Nanobody mutants against a phage gp6-like head-tail connector protein

The target is a phage gp6-like head-tail connector protein from Alphaproteobacteria.

Target sequence: MPLVSLETLKFRGKIDYTEAQLAVLLADAEAIVIDYLKRPDHGWTESTVPGEVRAAIVRVAVLMLDQTTSDKPVQFLDEGVVALLERHRDPALR

Starting nanobody, numbered sequentially along the chain: QVQLQESGGGLVQAGGSLRLSCAASGSSSSFKRMGWYRQAPGKQREFVAISYDENLVYAGSVKGRFTISRDNAKNTVYLQMNSLEPEDTAVYYCNVRSNAMYYWGQGTQVTVSA

Predicted structure:
């Protein structure tokens, strides 16, 4: 189950995207954040995910929505995303 | 560090077919997400198709005519384009994600004449 609903992204994102496109963006954004945290077995749901983790997923997804005009590599784990995630990263990997 | 090599573009008459290829190389990452976008002159770059793990997603304008596929052993994504129309004329760009980075190819020109 996704940690962030499509409705969250539709409200903040471009309305021209289909639900299928938004679902792929959200899955990709979630994968980036969870991989960074090193928490593949987090056990979270949409209702239990920490607010900072949810905010980071949304921020990455929004950055992805804007990438259609860029020819350069785009880094999604920017300083703001990393700051949101600092205390949720697996301590064994610090 | 990821390099993308696109090929397969060209000139084709309406109703024809082309197959695009994009080979990804670089450090050592496998690529979970590989896809295609296109940009016609004077327009914004638009989504065409994405392969994300086992999921395939298409733009409505190409669904039923285009098929994305991939060969994970070669880190290569393909776009089979059938029933081409002049409106499909564009530069087609390969796009991949490696870690937290998106990478773009140089683009390959597809021209569909009436």

Nothing was measured: all structures and binding effects here are model predictions.

What happens to affinity when Ala100Trp/Tyr102Phe is introduced into the binder's CDR3?

Result: Predicted affinity falls below that of the starting design, which is kept. Ala100 made a backbone hydrogen bond with target Phe76 and touched Leu77. Tyr102 hydrogen-bonded to target Asp28, lay against Met64 and Phe76, and paired backbones with Val74. The mutant has no reliable modelled placement, so tryptophan's bulk and the missing hydroxyl are only suspects.

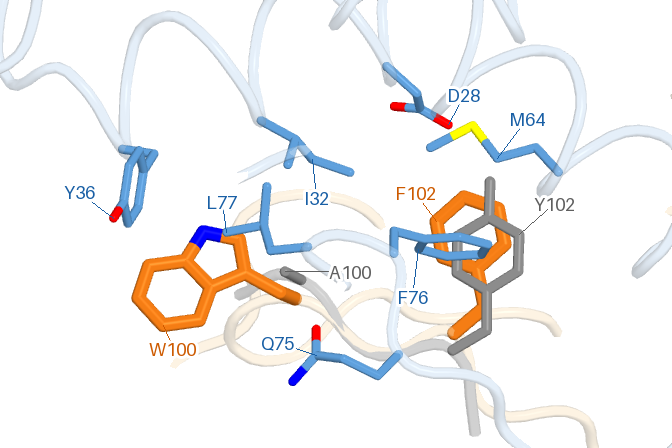
Ala100Trp/Tyr102Phe near target Asp28, Met64, Phe76 and Leu77, with old side chains gray, new ones orange and target residues blue. Throughout, dashed lines are the polar contacts of just the one model drawn; the description keeps to bonds found in a majority of the models.

Were the binder to carry Tyr52Arg/Tyr102Arg, how would it fare?

Result: It is predicted to bind better and becomes the best design so far. In CDR2, Arg52 keeps tyrosine's contacts with target Val24, Ala27 and Asp28 and adds a salt bridge to Asp28. Arg102 gives up target Asp28 but hydrogen-bonds to the backbones of Met64 and Asp66, still holding Val74 and Phe76. Arginine's reach and hydrogen-bond donors could help at either site.

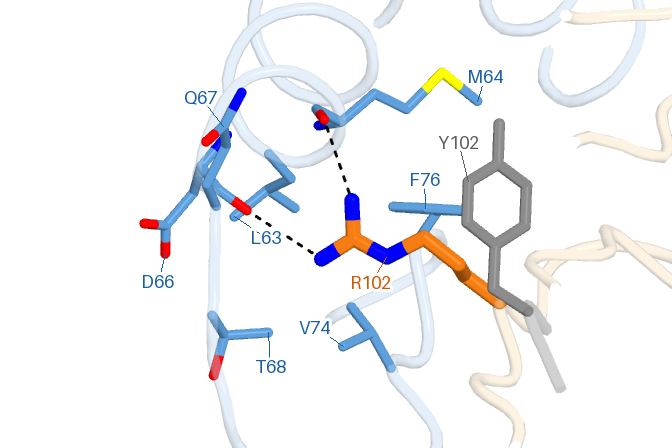
Tyr102Arg beside target Met64, Asp66, Val74 and Phe76.

Does binding rise after Arg33Tyr/Ile50Val/Arg52Lys/Arg102His?

Result: No, predicted binding falls sharply, and the swaps are dropped. Arg33 in CDR1 and Arg52 both formed salt bridges with target Asp28, Ile50 in CDR2 grazed Val24, and Arg102 reached the backbone at Met64 and Asp66. Removing three arginines together may cost too many polar contacts, but the mutant cannot be placed with confidence.

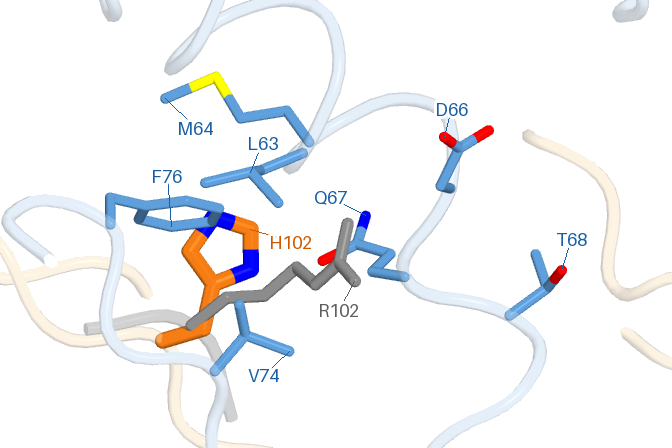
Arg102His beside target Met64, Asp66, Val74 and Phe76.

Is Arg33Gly/Arg97Lys bad news for binding?

Result: Yes, predicted binding suffers badly, so neither swap stays. Both arginines paired with target Asp28, and Arg97 in CDR3 also rested on Ile32. No dependable complex emerges. Glycine removes a side chain altogether, while lysine keeps the charge but lacks arginine's flat, multi-donor tip; either could matter.

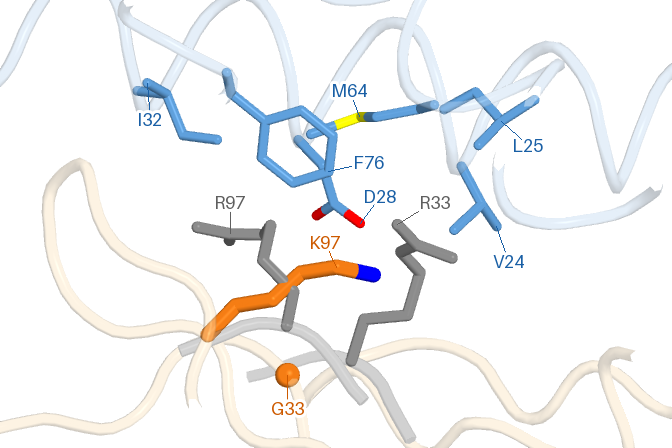
Arg33Gly/Arg97Lys with target Leu25, Asp28 and Ile32.

Does Ile50Leu/Arg52Tyr compromise binding?

Result: No, predicted binding is about the same, and the best design so far stands. Leu50 sits more firmly on target Val24 than isoleucine did. Tyr52 still covers target Val24, Ala27 and Asp28 but loses the salt bridge and the hydrogen bond to Ala27's backbone. Binder Arg97 gains contact with target Phe76. Extra packing may offset the polar losses.

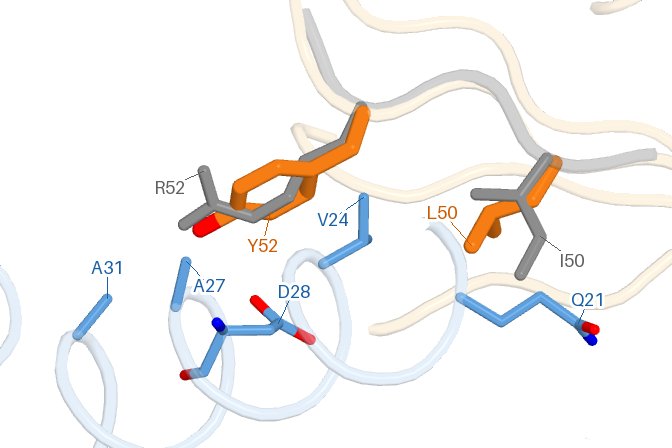
Ile50Leu/Arg52Tyr with target Val24, Ala27 and Asp28.

What is the expected binding outcome of Asn55Asp/Arg97Glu?

Result: Probably diminished binding, and the pair is discarded. CDR2 position 55 loses its faint contact with target Val24. Glu97 still touches target Ile32 but no longer bridges to Asp28, which it would be expected to repel. The binder shifts: its Arg102 takes up a salt bridge with target Asp28, while its Arg52 leaves Val24 and Ala27.

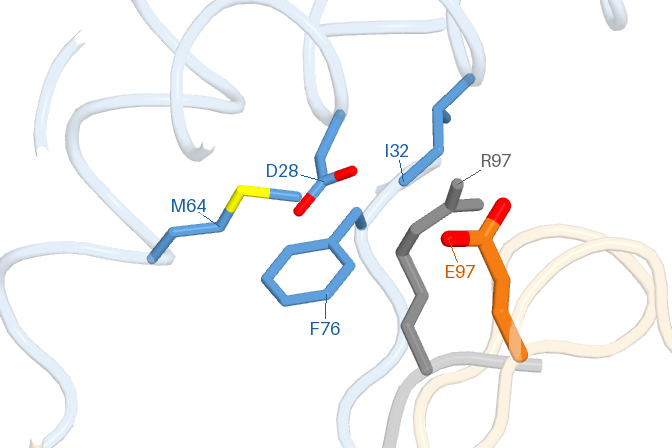
Arg97Glu with target Asp28, Ile32, Met64 and Phe76.

How does affinity respond to Arg33Phe/Ala100Ser?

Result: Predicted affinity rises, making this the best design so far. Phe33 gives up the salt bridge but lies against target Leu25 as well as Asp28. Ser100 keeps alanine's contacts with target Phe76 and Leu77 and adds a hydrogen bond to Gln75. With binder Arg52 and Arg97 already serving the aspartate, a nonpolar ring may be more useful than another charge, though the serine could equally explain the gain.

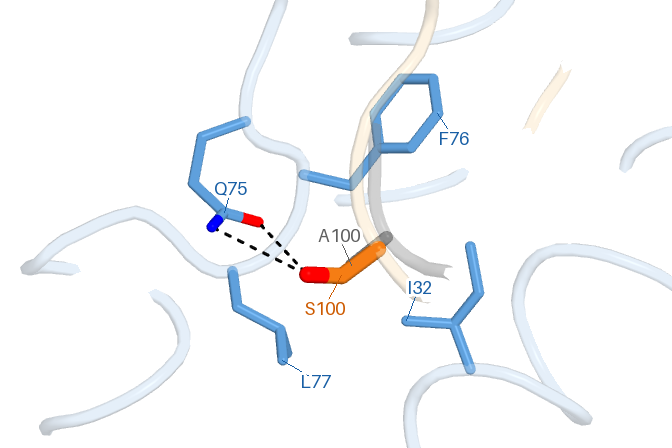
Ala100Ser beside target Gln75, Phe76 and Leu77.

With Lys32Asn/Asn99Gly/Met101Val/Arg102Leu, how would the binder compare with the best design so far?

Result: It is predicted to do better, and all four swaps carry forward. CDR1 position 32 has no lasting target contact either way, and CDR3 position 99 still only brushes target Ile32. Val101 keeps target Pro73 and Gln75 but lets go of Val74. Leu102 loses the hydrogen bond to target Met64, retaining Phe76 and the backbone pairing with Val74. Framework Trp104 newly contacts target Gln67 and Ser70. Smaller side chains may let CDR3 settle closer, but no single swap can be credited.

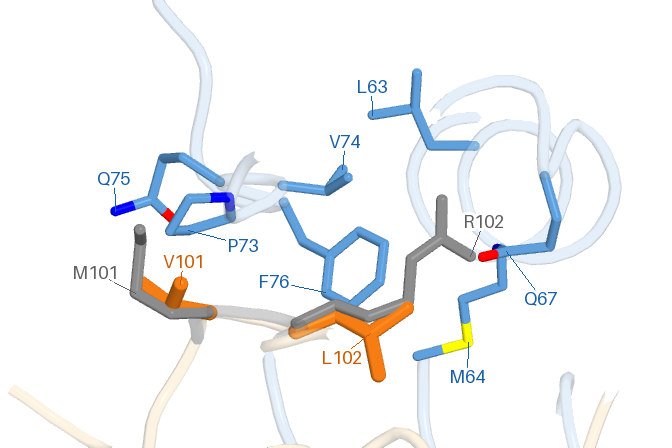
Met101Val/Arg102Leu with target Met64, Pro73, Val74, Gln75 and Phe76.

Does Arg97Trp/Leu102Tyr strengthen binding?

Result: No, predicted binding drops steeply, and both swaps are rejected. Arg97 spanned target Asp28, Ile32 and Phe76, with Leu102 also against Phe76. The model finds no convincing arrangement for the mutant. Tryptophan cannot form the salt bridge, and two added aromatic side chains might crowd this spot.

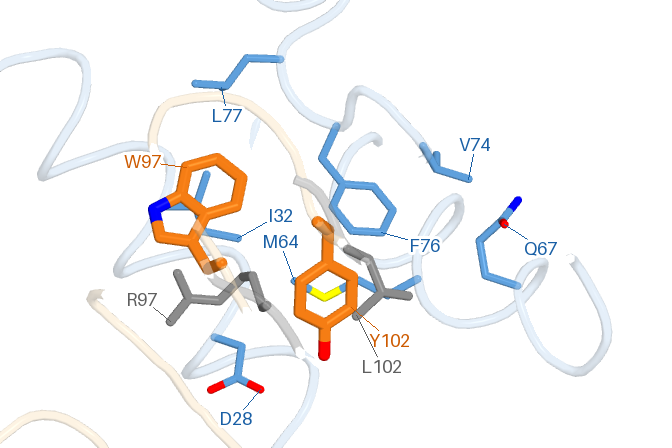
Arg97Trp/Leu102Tyr with target Asp28, Ile32, Met64 and Phe76.

Does Arg52Tyr/Asp53Asn/Ser100Ala/Leu102Tyr spell trouble for binding?

Result: Yes, predicted binding suffers, and the mutant is set aside. Tyr52 exchanges the salt bridge with target Asp28 for a hydrogen bond to Ala27's backbone, while CDR2 position 53 stays off the target. Ala100 loses the bond to target Gln75. Tyr102 gains target Met64 but loses the backbone pairing with Val74. Binder Arg97 also parts from target Phe76, and binder Trp104 from Ser70, suggesting a looser fit around CDR3.

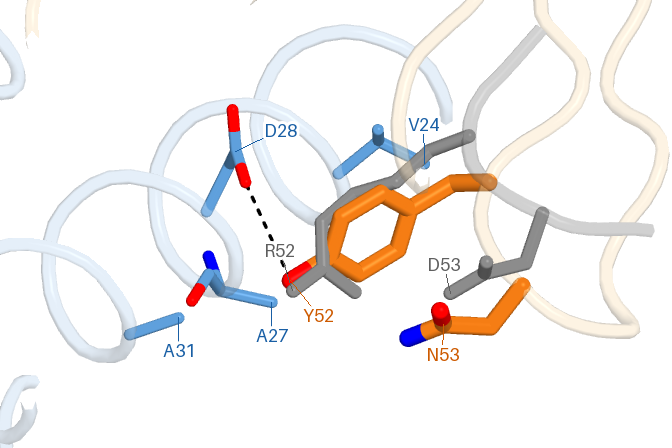
Arg52Tyr/Asp53Asn with target Val24, Ala27, Asp28 and Ala31.

Is binding compromised by Phe33Trp/Arg97Pro/Ser100Gly/Val101Thr?

Result: Yes, severely so in the prediction, and nothing is kept. The original residues held target Leu25, Asp28 and Ile32 and much of the loop from Pro73 to Leu77. The mutant's position is too uncertain to read. Proline removes a salt bridge and constrains the backbone, and glycine removes a hydroxyl, but blame cannot be divided among four swaps.

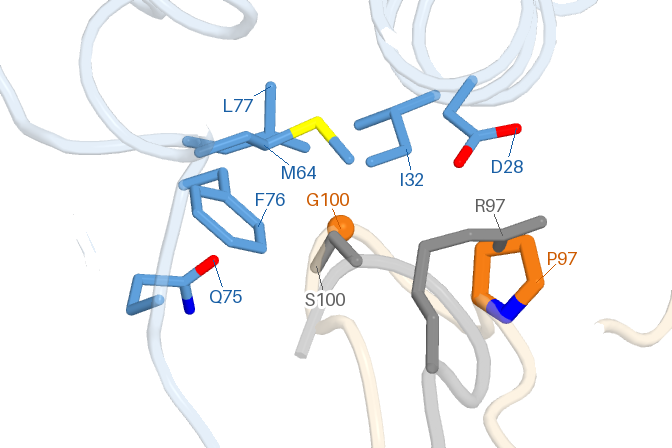
Arg97Pro/Ser100Gly with target Asp28, Ile32, Gln75 and Phe76.

What should be expected of Asn95Gln/Ser100Asn, both in CDR3?

Result: Probably much weaker binding, so both are dropped. Position 95 loses a marginal contact with target Gln67. Asn100 keeps target Phe76 and Leu77 but misses serine's hydrogen bond to Gln75. Binder Ile50, Val101 and Trp104 also lose target Val24, Gln75 and Ser70, respectively. The longer side chains may unsettle the fit, although these losses do not fully explain so large a fall.

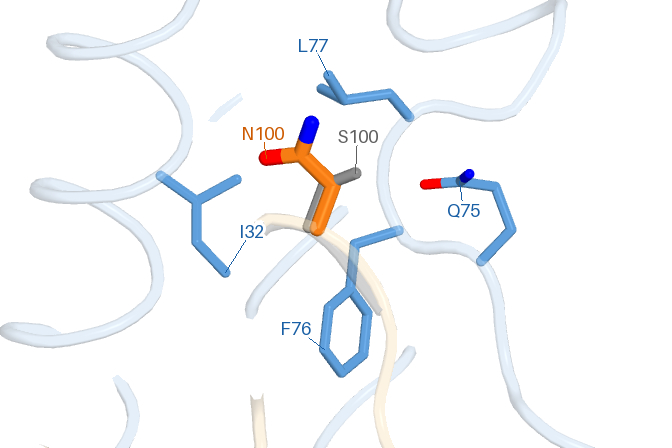
Ser100Asn beside target Gln75, Phe76 and Leu77.

Where does affinity go with Phe33Tyr/Ile50Thr/Arg52Met/Arg97Tyr?

Result: Predicted affinity plunges, leaving the best design so far unchanged. No trustworthy complex is obtained. The swaps remove both arginines that bridged to target Asp28 and put hydroxyls on the side chains that faced its Leu25 and Val24, plausibly mismatching both the charged and the nonpolar parts of this helix.

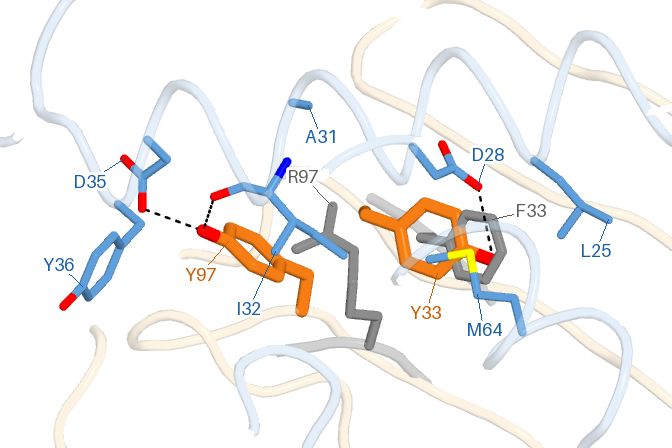
Phe33Tyr/Arg97Tyr with target Leu25, Asp28, Ala31 and Ile32.

If the binder carried Arg97Trp/Gly99Ile, how would it fare?

Result: Far worse, by prediction, and the pair is rejected. Arg97 bridged to target Asp28 and Gly99 skimmed Ile32; their replacements yield no credible placement. A second large loss with Trp97 casts suspicion on it, though branched isoleucine could also strain the loop.

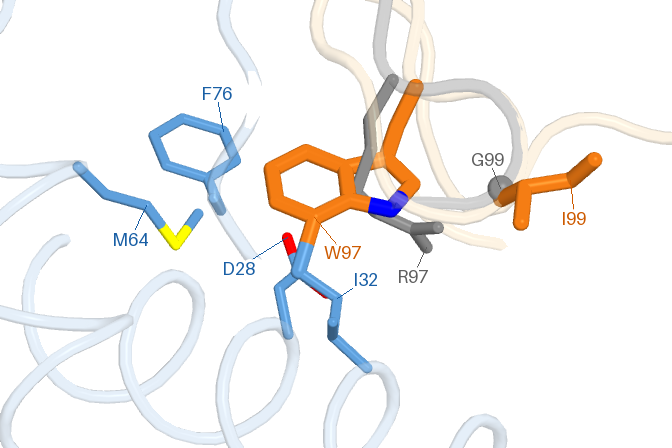
Arg97Trp/Gly99Ile with target Asp28, Ile32, Met64 and Phe76.

Does binding improve with Arg97Asn/Ser100Gly?

Result: No, predicted binding falls a long way, and neither swap is retained. The model cannot settle on a binding position. Asparagine is neutral and probably too short to span target Asp28, Ile32 and Phe76 as arginine did, and glycine cannot supply serine's side-chain bond to Gln75.

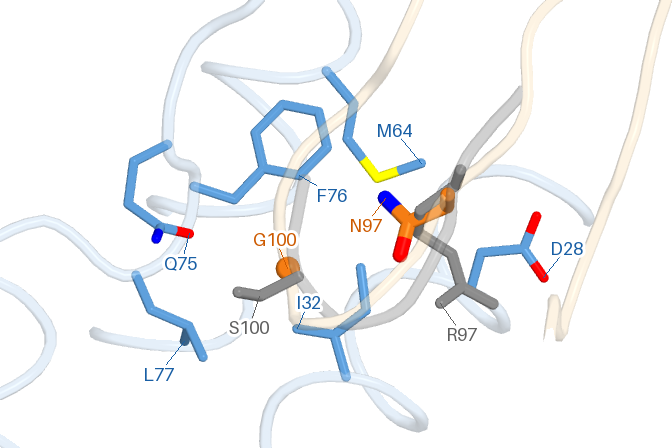
Arg97Asn/Ser100Gly with target Asp28, Ile32, Gln75 and Phe76.

Would Arg52Tyr/Asn55Tyr/Gly99Ser/Leu102Ser hurt binding?

Result: Yes, predicted binding suffers heavily, and the mutant is discarded. Arg52 bridged to target Asp28, Asn55 and Gly99 lightly touched Val24 and Ile32, and Leu102 lay against Phe76. The new contacts cannot be established. Since Tyr52 was tolerated earlier, the other swaps deserve suspicion, perhaps especially small, polar Ser102 facing an aromatic ring.

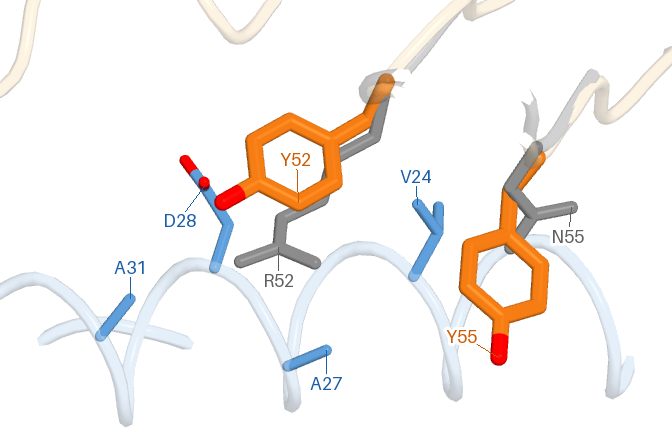
Arg52Tyr/Asn55Tyr laid onto the earlier design's pose, with target Val24, Ala27 and Asp28.

What outcome is expected from Phe33Met/Arg52Asn?

Result: Probably weaker binding, so the swaps are not adopted. Met33 preserves phenylalanine's contacts with target Leu25 and Asp28. Asn52 loses target Ala27 and Asp28, salt bridge included, and only grazes Val24. Binder Ile50 and Val57 also leave target Val24, though binder Asn55 moves onto it. Shortening position 52 seems the likelier cause.

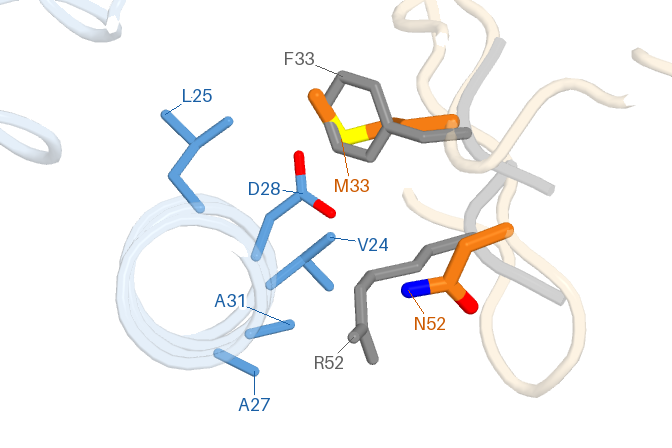
Phe33Met/Arg52Asn with target Val24, Leu25, Ala27 and Asp28.

The best design overall carries Lys32Asn/Arg33Phe/Tyr52Arg/Asn99Gly/Ala100Ser/Met101Val/Tyr102Leu. It is predicted to bind far better than the start, with moderate confidence in its interface.

Final sequence: QVQLQESGGGLVQAGGSLRLSCAASGSSSSFNFMGWYRQAPGKQREFVAISRDENLVYAGSVKGRFTISRDNAKNTVYLQMNSLEPEDTAVYYCNVRSGSVLYWGQGTQVTVSA

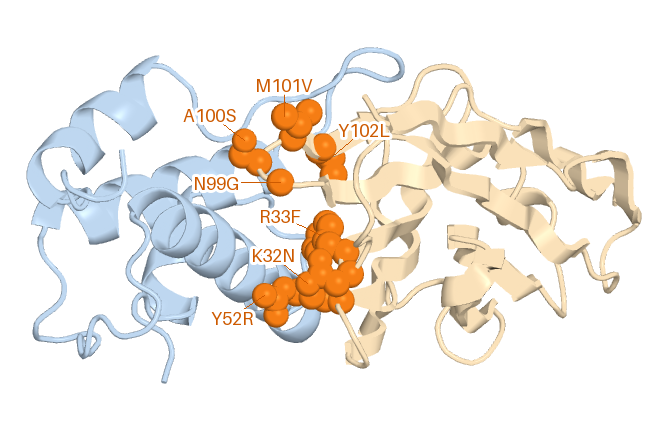
The whole final complex, with the target pale blue, the binder pale orange and side chains that differ from the start as orange spheres.

On the target's helix, the predictions favor a binder that pairs a charge with Asp28 and covers the nonpolar residues around it. Binder Arg97 does both, also reaching target Ile32 and Phe76. Every mutant replacing it fares worse, though none changes it alone. Binder position 52 appears to need a large side chain spanning target Val24, Ala27 and Asp28: arginine is favored, and tyrosine holds level alongside Leu50. Nonpolar residues suit binder positions 33, 47, 50 and 57, which cover target Ala20, Gln21, Val24 and Leu25.

Along the target's loop, the predictions favor backbone hydrogen bonds from binder positions 100 and 102 to target Phe76 and Val74. The preferred combination has a small serine at 100 bonding to target Gln75, valine at 101 on Pro73 and leucine at 102 on Phe76, while framework Tyr37, Arg45, Tyr93 and Trp104 meet the target from Gln67 to Ser70. With the caution that all swaps came in groups, the predictions argue against replacing Arg97, placing an acid opposite target Asp28, using short side chains at 52, or adding bulk at 99 and 100.